Study problems on a helical minibinder for a DUF1904 domain-containing protein

The site considered here poses a mixed chemical problem. Small and greasy side chains sit beside loops that carry both acidic groups and an arginine, so a binder has to bury nonpolar surface without leaving charged or polar groups unsatisfied. The target is a bacterial DUF1904 domain-containing protein, and the binder is an 81-residue minibinder whose two helices face it. Every structure and every verdict on binding below comes from computer prediction, not from measurement.

Target sequence: MHCFSGIVWAFQISPSGVFMPHLRFRAVEFDTVKVLSTALVDDLQPLMACPREDITLEHIPASFIFDGEVSDAYPFVEVLWFDRGQVIQDQVANIITLAIRSALQDNEQDVAVIFSSLTPSAYYDNGEHY

Starting design: NRRMERWLEYLEEAKEQALRIVQEDMQELEQELAAGRDDEESRQRIAELIERIIIFMELYVVLQAEIEELEAAMAERRRRQ

Computed backbone of the complex, before any changes:
């Protein structure tokens, strides 16, 4: 599946103040997440159908443990979002995978992507939920 | 609820943009087919356009469903007030 690079999503609506979707990156170096925060967000925005400012990234330092030892890990990305169905989910996962592989210059890099669907009434912003 | 109303406006605009992408890609697909090139570059572009059209049509459907859910939630809140 090809990335949708070059698509310009021209929204005229003011940002809603909802910071979703939120991406959590484990086993990805901090500087790599910084690089992803531009190009990956641009690629995701049309499918997320949200203002660019609502797509947020978090670098999570983590130690992976295997058989009593600290292990080399592979990128593990958690997407917190309001579900868009399987078709859109598949595309988002592919875009994230390809972006990480490109940033690491390794087109065979293992990448895990998981999705955590949010219930609107469970998401509070400034004390209020949907 | 002003937050729900803003979210509804946002979903509507996003839905309209998804449709616009589909319409633009359909127009480009028509032009590529009319050009009638018989080479790998043209075949690859046609496949890419078809795939994009399918994806953004699905996004349109998903956004419409979200709009309907939000409208129902807004109506329910008004009944409970």
């Amino acid at each position: 599946m090809h990335c949708f690079s070059g698509i310009v999503w021209a929204f005229q609506i003011s940002p809603s103040g909802v910071f979703m979707p939120h991406l959590r990156f484990r086993a990805v170096e901090f500087d790599t997440v910084k690089v992803l925060s531009t190009a990956l967000v641009d690629d995701l925005q049309p499918l997320m159908a949200c203002p660019r400012e609502d797509i947020t990234l978090e670098h999570i330092p983590a130690s992976f443990i295997f058989d009593g030892e600290v292990s080399d890990a592979y990128p593990f990305v958690e997407v917190l979002w309001f579900d868009r169905g399987q078709v859109i989910q598949d595309q988002v996962a592919n875009i994230i995978t390809l972006a990480i592989r490109s940033a690491l210059q390794d087109n065979e890099q293992d990448v895990a992507v998981i999705f955590s669907s949010l219930t609107p009434s469970a998401y509070y912003d400034n004390g209020e939920h949907y | 609820n002003r937050r729900m109303e803003r979210w509804l406006e946002y979903l509507e605009e996003a839905k309209e943009q998804a449709l616009r992408i589909v319409q633009e890609d359909m127009q480009e697909l028509e032009q590529e087919l009319a050009a009638g090139r018989d080479d790998e570059e043209s075949r690859q572009r046609i496949a890419e356009l078809i795939e994009r059209i399918i994806i953004f049509m699905e996004l349109y459907v998903v956004l419409q469903a979200e709009i309907e859910e939000l409208e129902a939630a807004m109506a329910e809140r008004r009944r409970r007030q």

In the starting model, the binder's first helix places Arg3 near the target's Asp125 and Tyr130, and Tyr10 and Ala14 near the target's Ala49. Its second helix lays Phe56 and Leu59 over the target's Leu47, while Glu66 pairs with the target's Arg84. Each trial below changes the parent, meaning the best design so far, and a mutation is kept only if the prediction improves. All mutated residues belong to the binder.

Problem (trial 1): In the second helix, phenylalanine takes the place of Leu59. Does a larger, aromatic side chain suit this position?

Solution: Predicted binding is weaker, and the parent stays as it was. Leu59 packs against the target's Leu47 and Ile88. With phenylalanine the model settles on no pose it trusts, so the new contacts cannot be read. The added bulk may fit poorly here, but that is an inference.

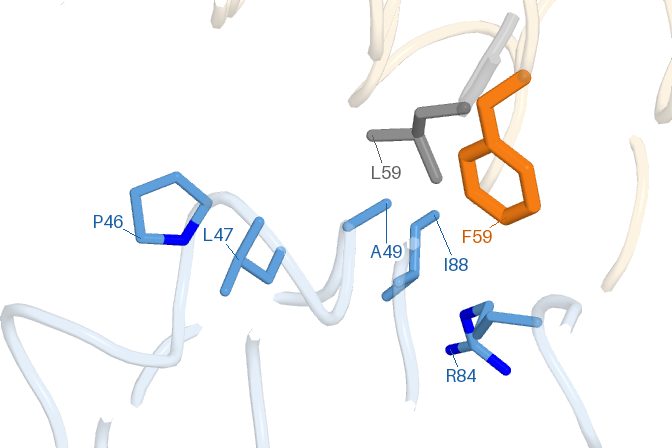
Close-up of phenylalanine in place of Leu59, with the old side chain in gray, the new one in orange and target residues including Leu47 and Ile88 in blue. These views use one predicted model apiece and draw its polar contacts as dashes; the text counts only contacts that most of the models share.

Problem (trial 2): Three mutations come together: arginine in place of Tyr10, lysine in place of Ile21 and valine in place of Leu59. What happens when two positive charges arrive and one nonpolar side chain shrinks?

Solution: The set is predicted to be deleterious, and the parent is unchanged. Tyr10 packs on the target's Phe11, Ala49, Cys50 and Pro51 and hydrogen-bonds to the backbone of Cys50; Ile21 has no lasting contact. No reliable pose emerges for the variant. A charge at position 10 probably suits such nonpolar surroundings badly, yet the trial cannot separate the three changes.

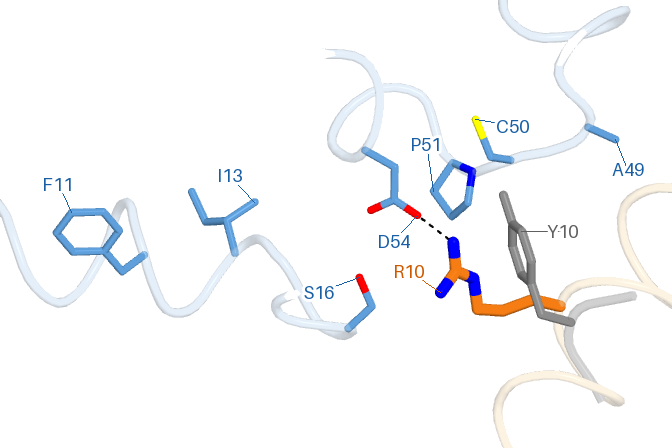
Close-up of arginine in place of Tyr10, with target residues including Ala49, Cys50 and Pro51.

Problem (trial 3): Near the end of the second helix, alanine takes the place of Arg77. Does losing this long, charged side chain matter?

Solution: The mutation is predicted to be neutral, and the parent is retained. Neither Arg77 nor Ala77 holds a steady contact with the target, which probably explains the small effect. The pose does shift, and the binder's Trp7 gains packing on the target's Phe19, without a clear benefit.

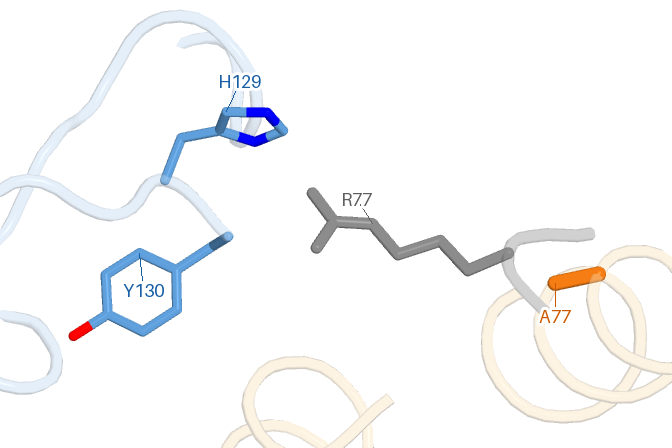
Close-up of alanine in place of Arg77, with the target's His129 and Tyr130.

Problem (trial 4): Early in the first helix, asparagine takes the place of Arg3. Can a short, neutral side chain replace a long, charged one beside an acidic loop?

Solution: Yes, in the model: the mutation is predicted to be beneficial, and the parent now carries Asn3. Arg3 forms a salt bridge with the target's Asp125 and packs on Tyr130. Asn3 gives up the salt bridge but hydrogen-bonds to the backbone of Asp125 and Glu128, and it still packs on Tyr130. Those polar contacts may more than repay the lost charge pair, though the pose shifts as well.

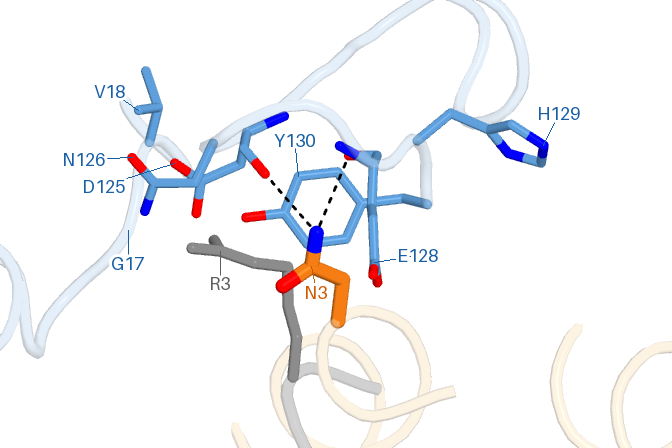
Close-up of asparagine in place of Arg3, with target residues including Asp125, Glu128 and Tyr130.

Problem (trial 5): The next set removes three negative charges: phenylalanine in place of Glu13, tyrosine in place of Glu58 and glutamine in place of Glu66. Is the binder better off without them?

Solution: Predicted binding is stronger, and all three mutations join the parent. Glu58 packs only on the target's Val87; Tyr58 packs on Gly85, Val87 and Ile88 and hydrogen-bonds to the backbone of Gln86. Gln66 trades a salt bridge with Arg84 for hydrogen bonds to Arg84 and to the backbone of Asp83. Phe13 finds no steady partner here. Tyrosine's larger aromatic surface is a likely contributor, but the credit remains shared.

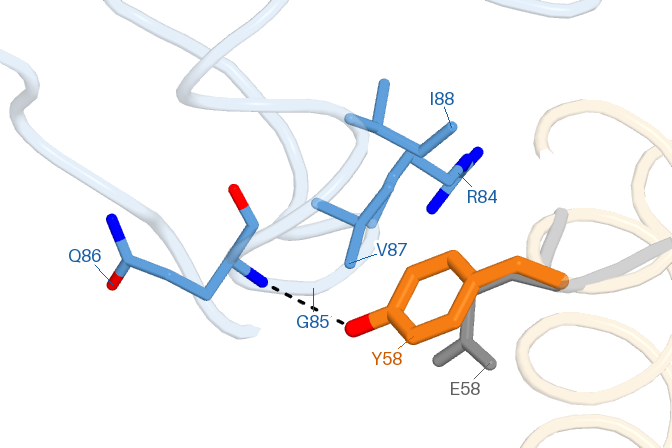
Close-up of tyrosine in place of Glu58, with the target's Arg84, Gly85, Gln86, Val87 and Ile88.

Problem (trial 6): Along the second helix, valine replaces Phe56, leucine replaces Tyr58 and threonine replaces Val62. Can smaller or less aromatic side chains hold the same surface?

Solution: Together they are predicted to destabilize the complex, and the parent stands. Val56 keeps the target's Pro46 but loses Leu47. Leu58 keeps Val87 alone, without the hydrogen bond to Gln86, and Thr62 has only marginal contact with Arg84. In the shifted pose, the binder's Arg2 and Arg6 gain polar contacts around the target's Glu128, evidently not enough to compensate. Reduced nonpolar surface is a plausible cause.

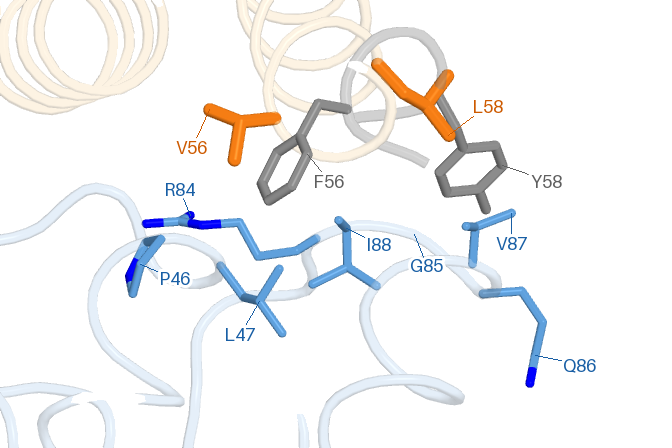
Close-up of leucine in place of Tyr58 and valine in place of Phe56, with target residues including Pro46, Leu47, Gln86 and Val87.

Problem (trial 7): Tyrosine replaces Trp7, glutamine replaces Tyr10 and arginine replaces Glu51. Does a more polar set of side chains help or hurt?

Solution: The set is predicted to stabilize the complex, and the parent takes on all three. Trp7 packs on the target's Val18, Phe82, Pro120 and Tyr130; Tyr7 keeps Phe82 and Tyr130 and adds a hydrogen bond to Arg84. Gln10 packs on Cys50 and Pro51 and hydrogen-bonds to Asp54, while Arg51 hydrogen-bonds to Gln91. The new polar pairings may explain the gain, but no single mutation can claim it.

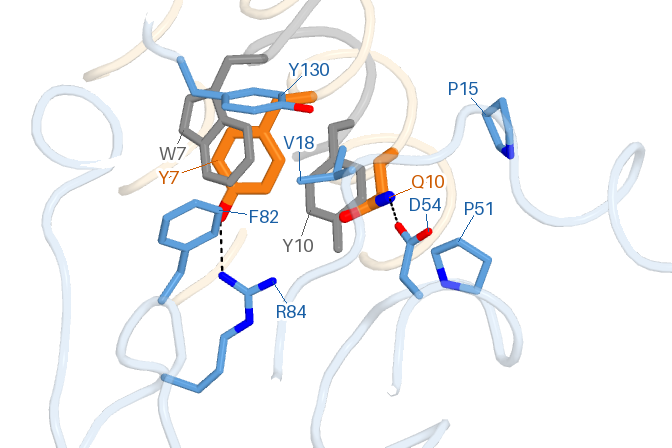
Close-up of glutamine in place of Tyr10 and tyrosine in place of Trp7, with target residues including Asp54, Phe82, Arg84 and Tyr130.

Problem (trial 8): Alanine takes the place of Leu59. How much does this side chain contribute?

Solution: The mutation is predicted to be strongly harmful, so the parent keeps Leu59. In this parent, Leu59 packs on the target's Leu47, Ala49, Arg84 and Ile88; Ala59 retains only Ile88. The hydrogen bond from the binder's Tyr7 to Arg84 disappears too. Alanine is probably too small to fill the space.

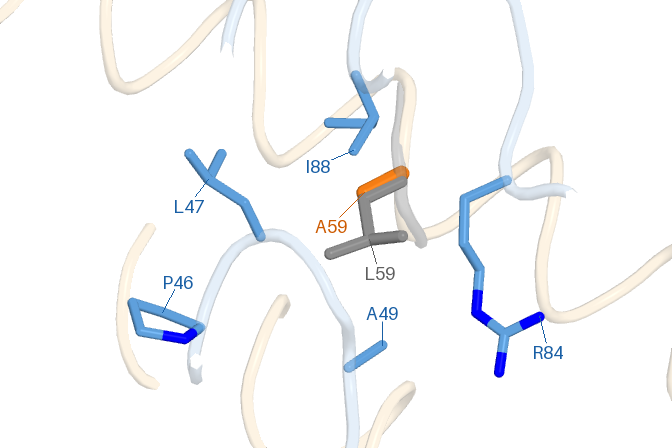
Close-up of alanine in place of Leu59, with the target's Pro46, Leu47, Ala49, Arg84 and Ile88.

Problem (trial 9): Three first-helix positions change: glutamine in place of Met4, glutamine in place of Leu11 and glycine in place of Ala14. Does the helix tolerate this loss of nonpolar surface?

Solution: As a set, the mutations are predicted to be harmless but bring no gain, and the parent is kept. Packing fades between position 4 and the target's Tyr130, and between position 14 and Ala49. In exchange, Gln11 hydrogen-bonds to Arg84, and the binder's Arg6 and Gln10 reach the backbone of Ser16 and Met20. Gains and losses may simply balance.

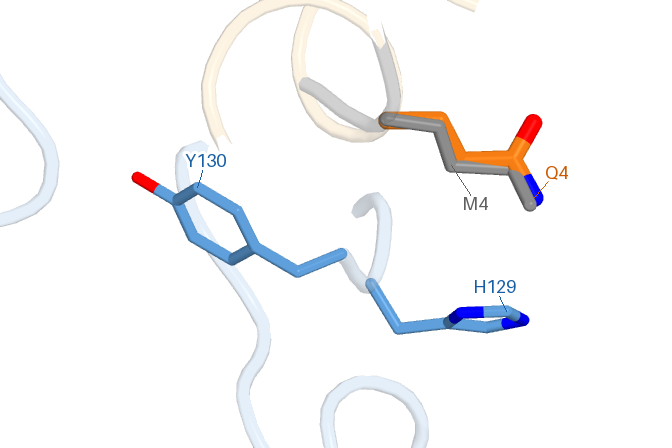
Close-up of glutamine in place of Met4, with the target's His129 and Tyr130.

Problem (trial 10): Methionine takes the place of Tyr7. Is the tyrosine's hydroxyl essential?

Solution: Apparently not, since the mutation is predicted to be neutral; the parent keeps Tyr7. Met7 loses the hydrogen bond to the target's Arg84, still packs on Phe82 and Tyr130, and adds Pro120. The extra nonpolar contact may offset the missing polar one.

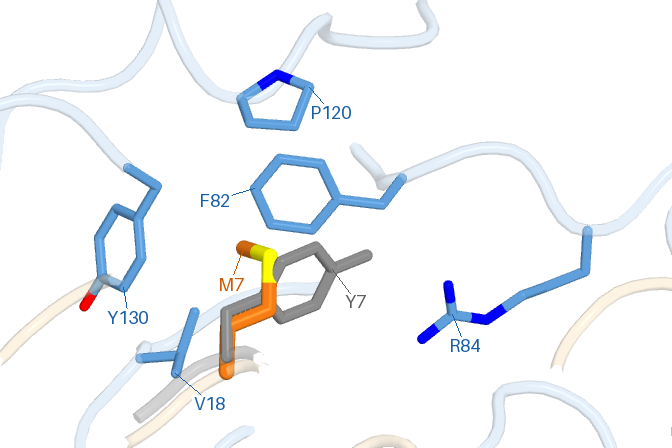
Close-up of methionine in place of Tyr7, with the target's Val18, Phe82, Arg84, Pro120 and Tyr130.

Problem (trial 11): One nonpolar side chain is exchanged for another at three positions: leucine in place of Ala14, methionine in place of Ile21 and leucine in place of Phe56. Is greasiness alone enough?

Solution: Predicted binding is much weaker, and the parent is unchanged. Leu14 moves from the target's Ala49 to Cys50, Met21 gains Pro46 and Ala49, and Leu56 nearly loses Pro46 and no longer packs on Leu47. The binder's Leu59 and Leu63 also lose packing, on Leu47 and Ala49 respectively. Size and shape probably matter as well as polarity, though the culprit is not isolated.

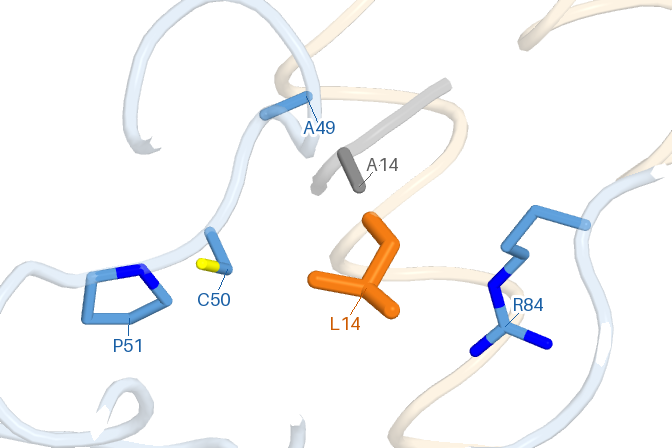
Close-up of leucine in place of Ala14, with the target's Ala49, Cys50, Pro51 and Arg84.

Problem (trial 12): Lysine replaces Arg6, histidine replaces Phe13 and threonine replaces Leu63. One change preserves charge; two make nonpolar positions more polar. What is the combined effect?

Solution: The set is predicted to be highly deleterious, and the parent remains. Arg6 packs on the target's Val18 and pairs with Asp125, but Lys6 keeps only a faint touch on Val18. Phe13 loses Ser14 and Pro15, and Leu63 loses Ala49 and Arg84, with no steady replacement at either position. Lost nonpolar packing is a likely part of the damage.

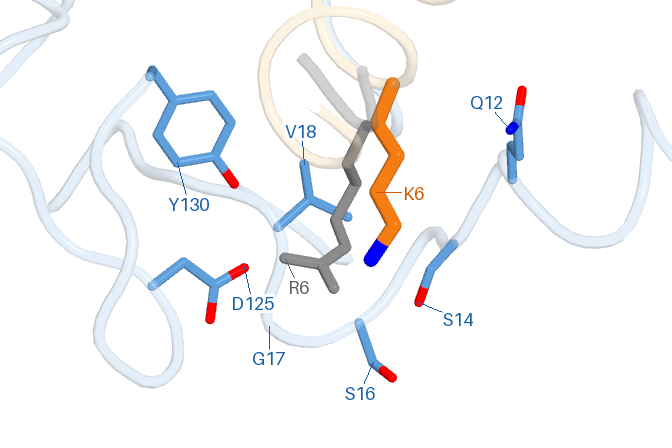
Close-up of lysine in place of Arg6, with target residues including Val18, Asp125 and Tyr130.

Problem (trial 13): Tryptophan takes the place of Leu59. Could a much larger side chain cover more of the target?

Solution: The mutation is predicted to destabilize the complex severely, so Leu59 stays in the parent. Leucine's packing on the target's Leu47, Ala49, Arg84 and Ile88 has no readable successor, because the model offers no dependable pose. Tryptophan may simply be too large.

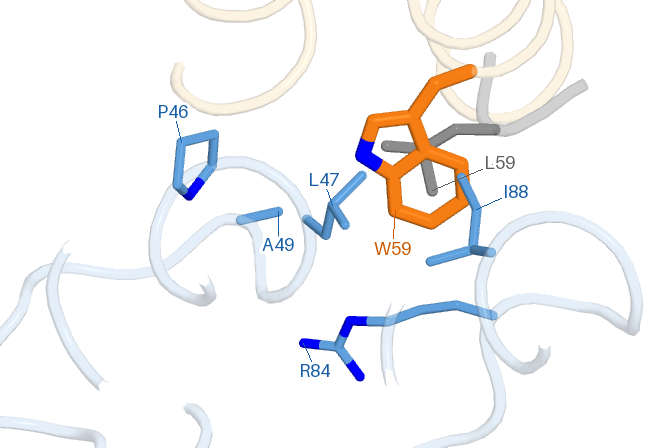
Close-up of tryptophan in place of Leu59, with the target's Pro46, Leu47, Ala49, Arg84 and Ile88.

Problem (trial 14): Serine replaces Phe13, valine replaces Tyr58 and glutamate replaces Gln66. Are the aromatic groups and the neutral amide worth keeping?

Solution: The combination is predicted to be harmful, and the parent keeps all three residues. Ser13 loses the target's Ser14 and Pro15. Val58 holds Val87 but not Gly85, Ile88 or the backbone of Gln86. Glu66 regains a salt bridge with Arg84 while losing the hydrogen bond to the backbone of Asp83. The shrinkage at positions 13 and 58 may weigh most, but the trial does not prove it.

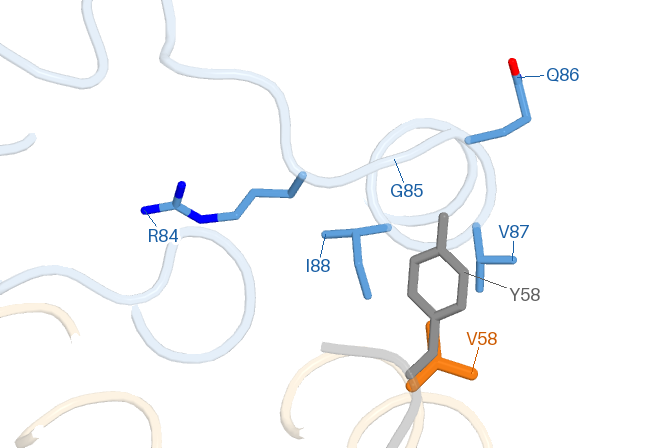
Close-up of valine in place of Tyr58, with the target's Arg84, Gly85, Gln86, Val87 and Ile88.

Problem (trial 15): Aspartate takes the place of Leu63, close to the target's Arg84. Can a charge pair stand in for nonpolar packing?

Solution: Not in this model: predicted binding is far weaker, and the parent keeps Leu63. Asp63 does form a salt bridge with Arg84, but packing on Ala49 is gone, and the binder's Ala14 loses Ala49 as well. Placing a charge in a partly nonpolar spot probably costs more than the salt bridge returns.

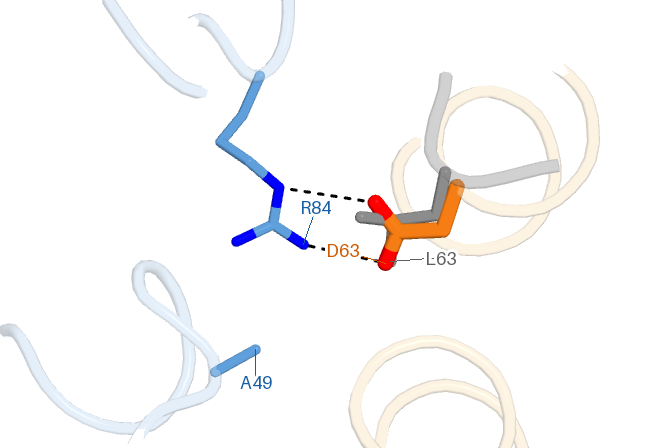
Close-up of aspartate in place of Leu63, with the target's Ala49 and Arg84.

Problem (trial 16): Asparagine replaces Gln17, glutamine replaces Tyr58 and tyrosine replaces Leu59. Do polar groups improve the second helix's grip?

Solution: Together they are predicted to be severely deleterious, and the parent is retained. Tyr59 gains a hydrogen bond to the backbone of the target's Leu47 but loses Ala49. Gln58 keeps only Val87, and Asn17 makes faint contacts, as Gln17 does. The binder's Ala14 and Leu63 also lose Ala49. Poorer nonpolar packing is a reasonable inference, with the blame shared.

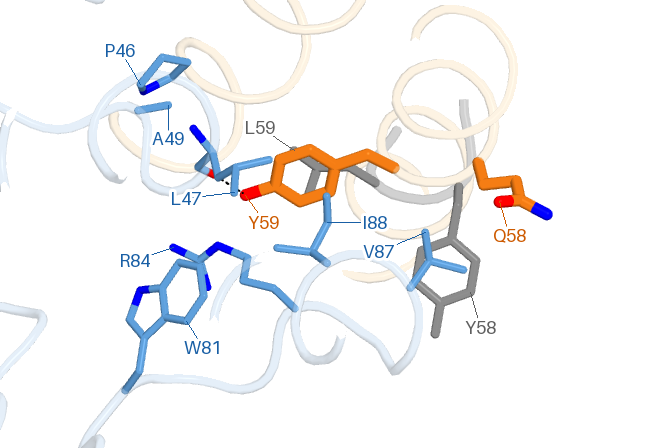
Close-up of tyrosine in place of Leu59 and glutamine in place of Tyr58, with target residues including Leu47, Ala49, Val87 and Ile88.

Problem (trial 17): Glutamate replaces Asn3, leucine replaces Arg6 and glutamine replaces Ile55. What follows when the first helix becomes more negative near the target's acidic loop?

Solution: Predicted binding is drastically weaker, and the parent does not change. Asn3 and Arg6 both engage Asp125 in the parent, and Ile55 packs on the target's Gln91. The variant has no trustworthy pose to compare. Repulsion between Glu3 and the target's Asp125 and Glu128 is one possible reason.

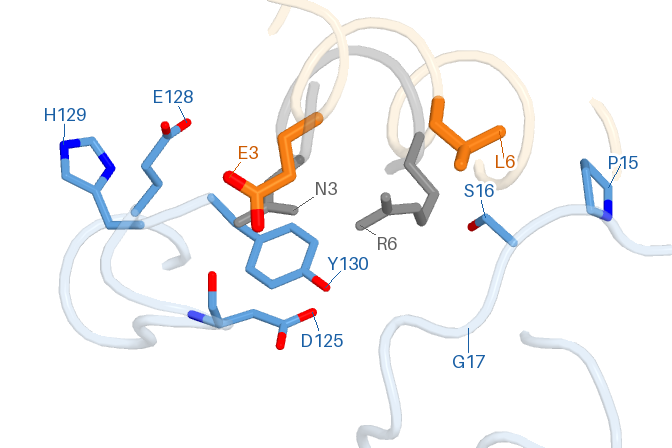
Close-up of leucine in place of Arg6 and glutamate in place of Asn3, with the variant laid onto the earlier design's pose and target residues including Asp125, Glu128 and Tyr130.

Problem (trial 18): Alanine replaces Leu11, tryptophan replaces Phe13 and proline replaces Leu59. Can the helices absorb these changes?

Solution: The set is predicted to be extremely harmful, and the parent stays put. The binder adopts a different pose, in which Trp13 packs on the target's Gln45, Cys50 and Pro51, and Pro59 on Phe11 and Leu47. Ala11 has no steady contact. Proline commonly disrupts helices, which may contribute, although the other mutations cannot be excluded.

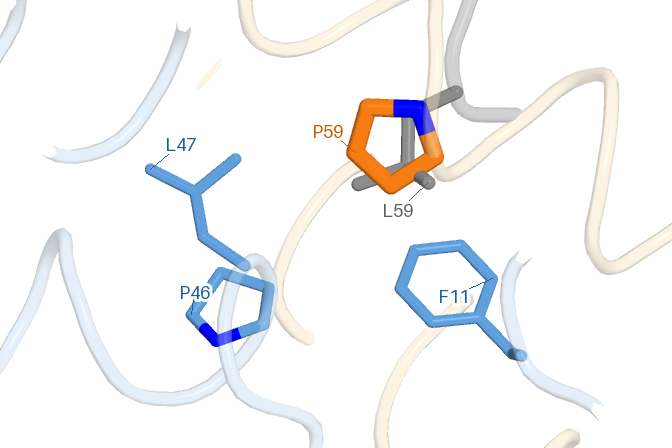
Close-up of proline in place of Leu59, with the old binder laid onto the new pose and the target's Phe11, Pro46 and Leu47.

Problem (trial 19): Aspartate replaces Asn3, valine replaces Leu11 and phenylalanine replaces Leu63. Do these fairly similar side chains preserve the interface?

Solution: They are predicted to destabilize the complex badly, and the parent is kept. The pose is again different. Asp3 loses its contacts with the target's Asp125, Glu128 and Tyr130, Val11 has no steady partner, and Phe63 packs on Leu47 and Ile88 instead of Ala49 and Arg84. A negative charge near the acidic loop is a plausible problem, but not an isolated one.

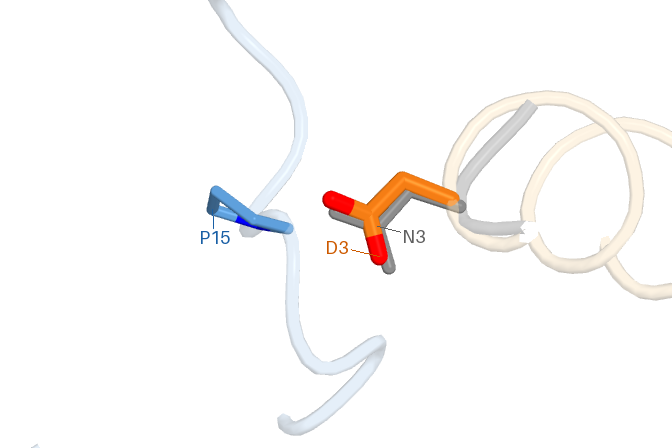
Close-up of aspartate in place of Asn3, with the old binder laid onto the new pose and the target's Pro15.

The overall best is therefore the parent formed in trial 7. It carries Asn3, Tyr7, Gln10, Phe13, Arg51, Tyr58 and Gln66, and is predicted to bind far more strongly than the starting design.

Final design: NRNMERYLEQLEFAKEQALRIVQEDMQELEQELAAGRDDEESRQRIAELIRRIIIFMYLYVVLQAQIEELEAAMAERRRRQ

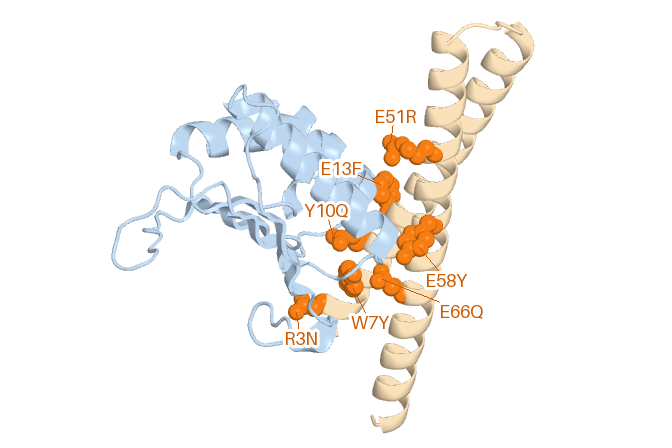
The whole final complex, with the target in pale blue, the binder in pale orange and the side chains that differ from the start as orange spheres.

What does this target want from a binder? The predictions favor a nonpolar core on the second helix. Leucine at position 59 has the clearest support: alanine, phenylalanine and tryptophan each fail there alone, and valine, tyrosine and proline fail in sets. Leucine also looks best at 63, where aspartate fails alone despite its salt bridge. Phenylalanine at 56 and tyrosine at 58 are favored over the smaller or non-aromatic side chains tried, but only sets of mutations show this.

Near the target's acidic loop, the predictions favor a neutral asparagine at position 3, supported by a single mutation; both acidic replacements there sit in failing sets. Arginine at 6 pairs with Asp125, and its replacements also fail only in company. Glutamine at 10 and 66 and arginine at 51 offer useful polar contacts, though their separate contributions are unknown. Position 7 accepts tyrosine or methionine, and 77 seems free to vary.

The changes to avoid, on this evidence, are resizing Leu59, putting a charge at 63, and adding negative charge at 3. A new salt bridge or hydrogen bond is not by itself a sign of better predicted binding when nonpolar packing is lost to make it.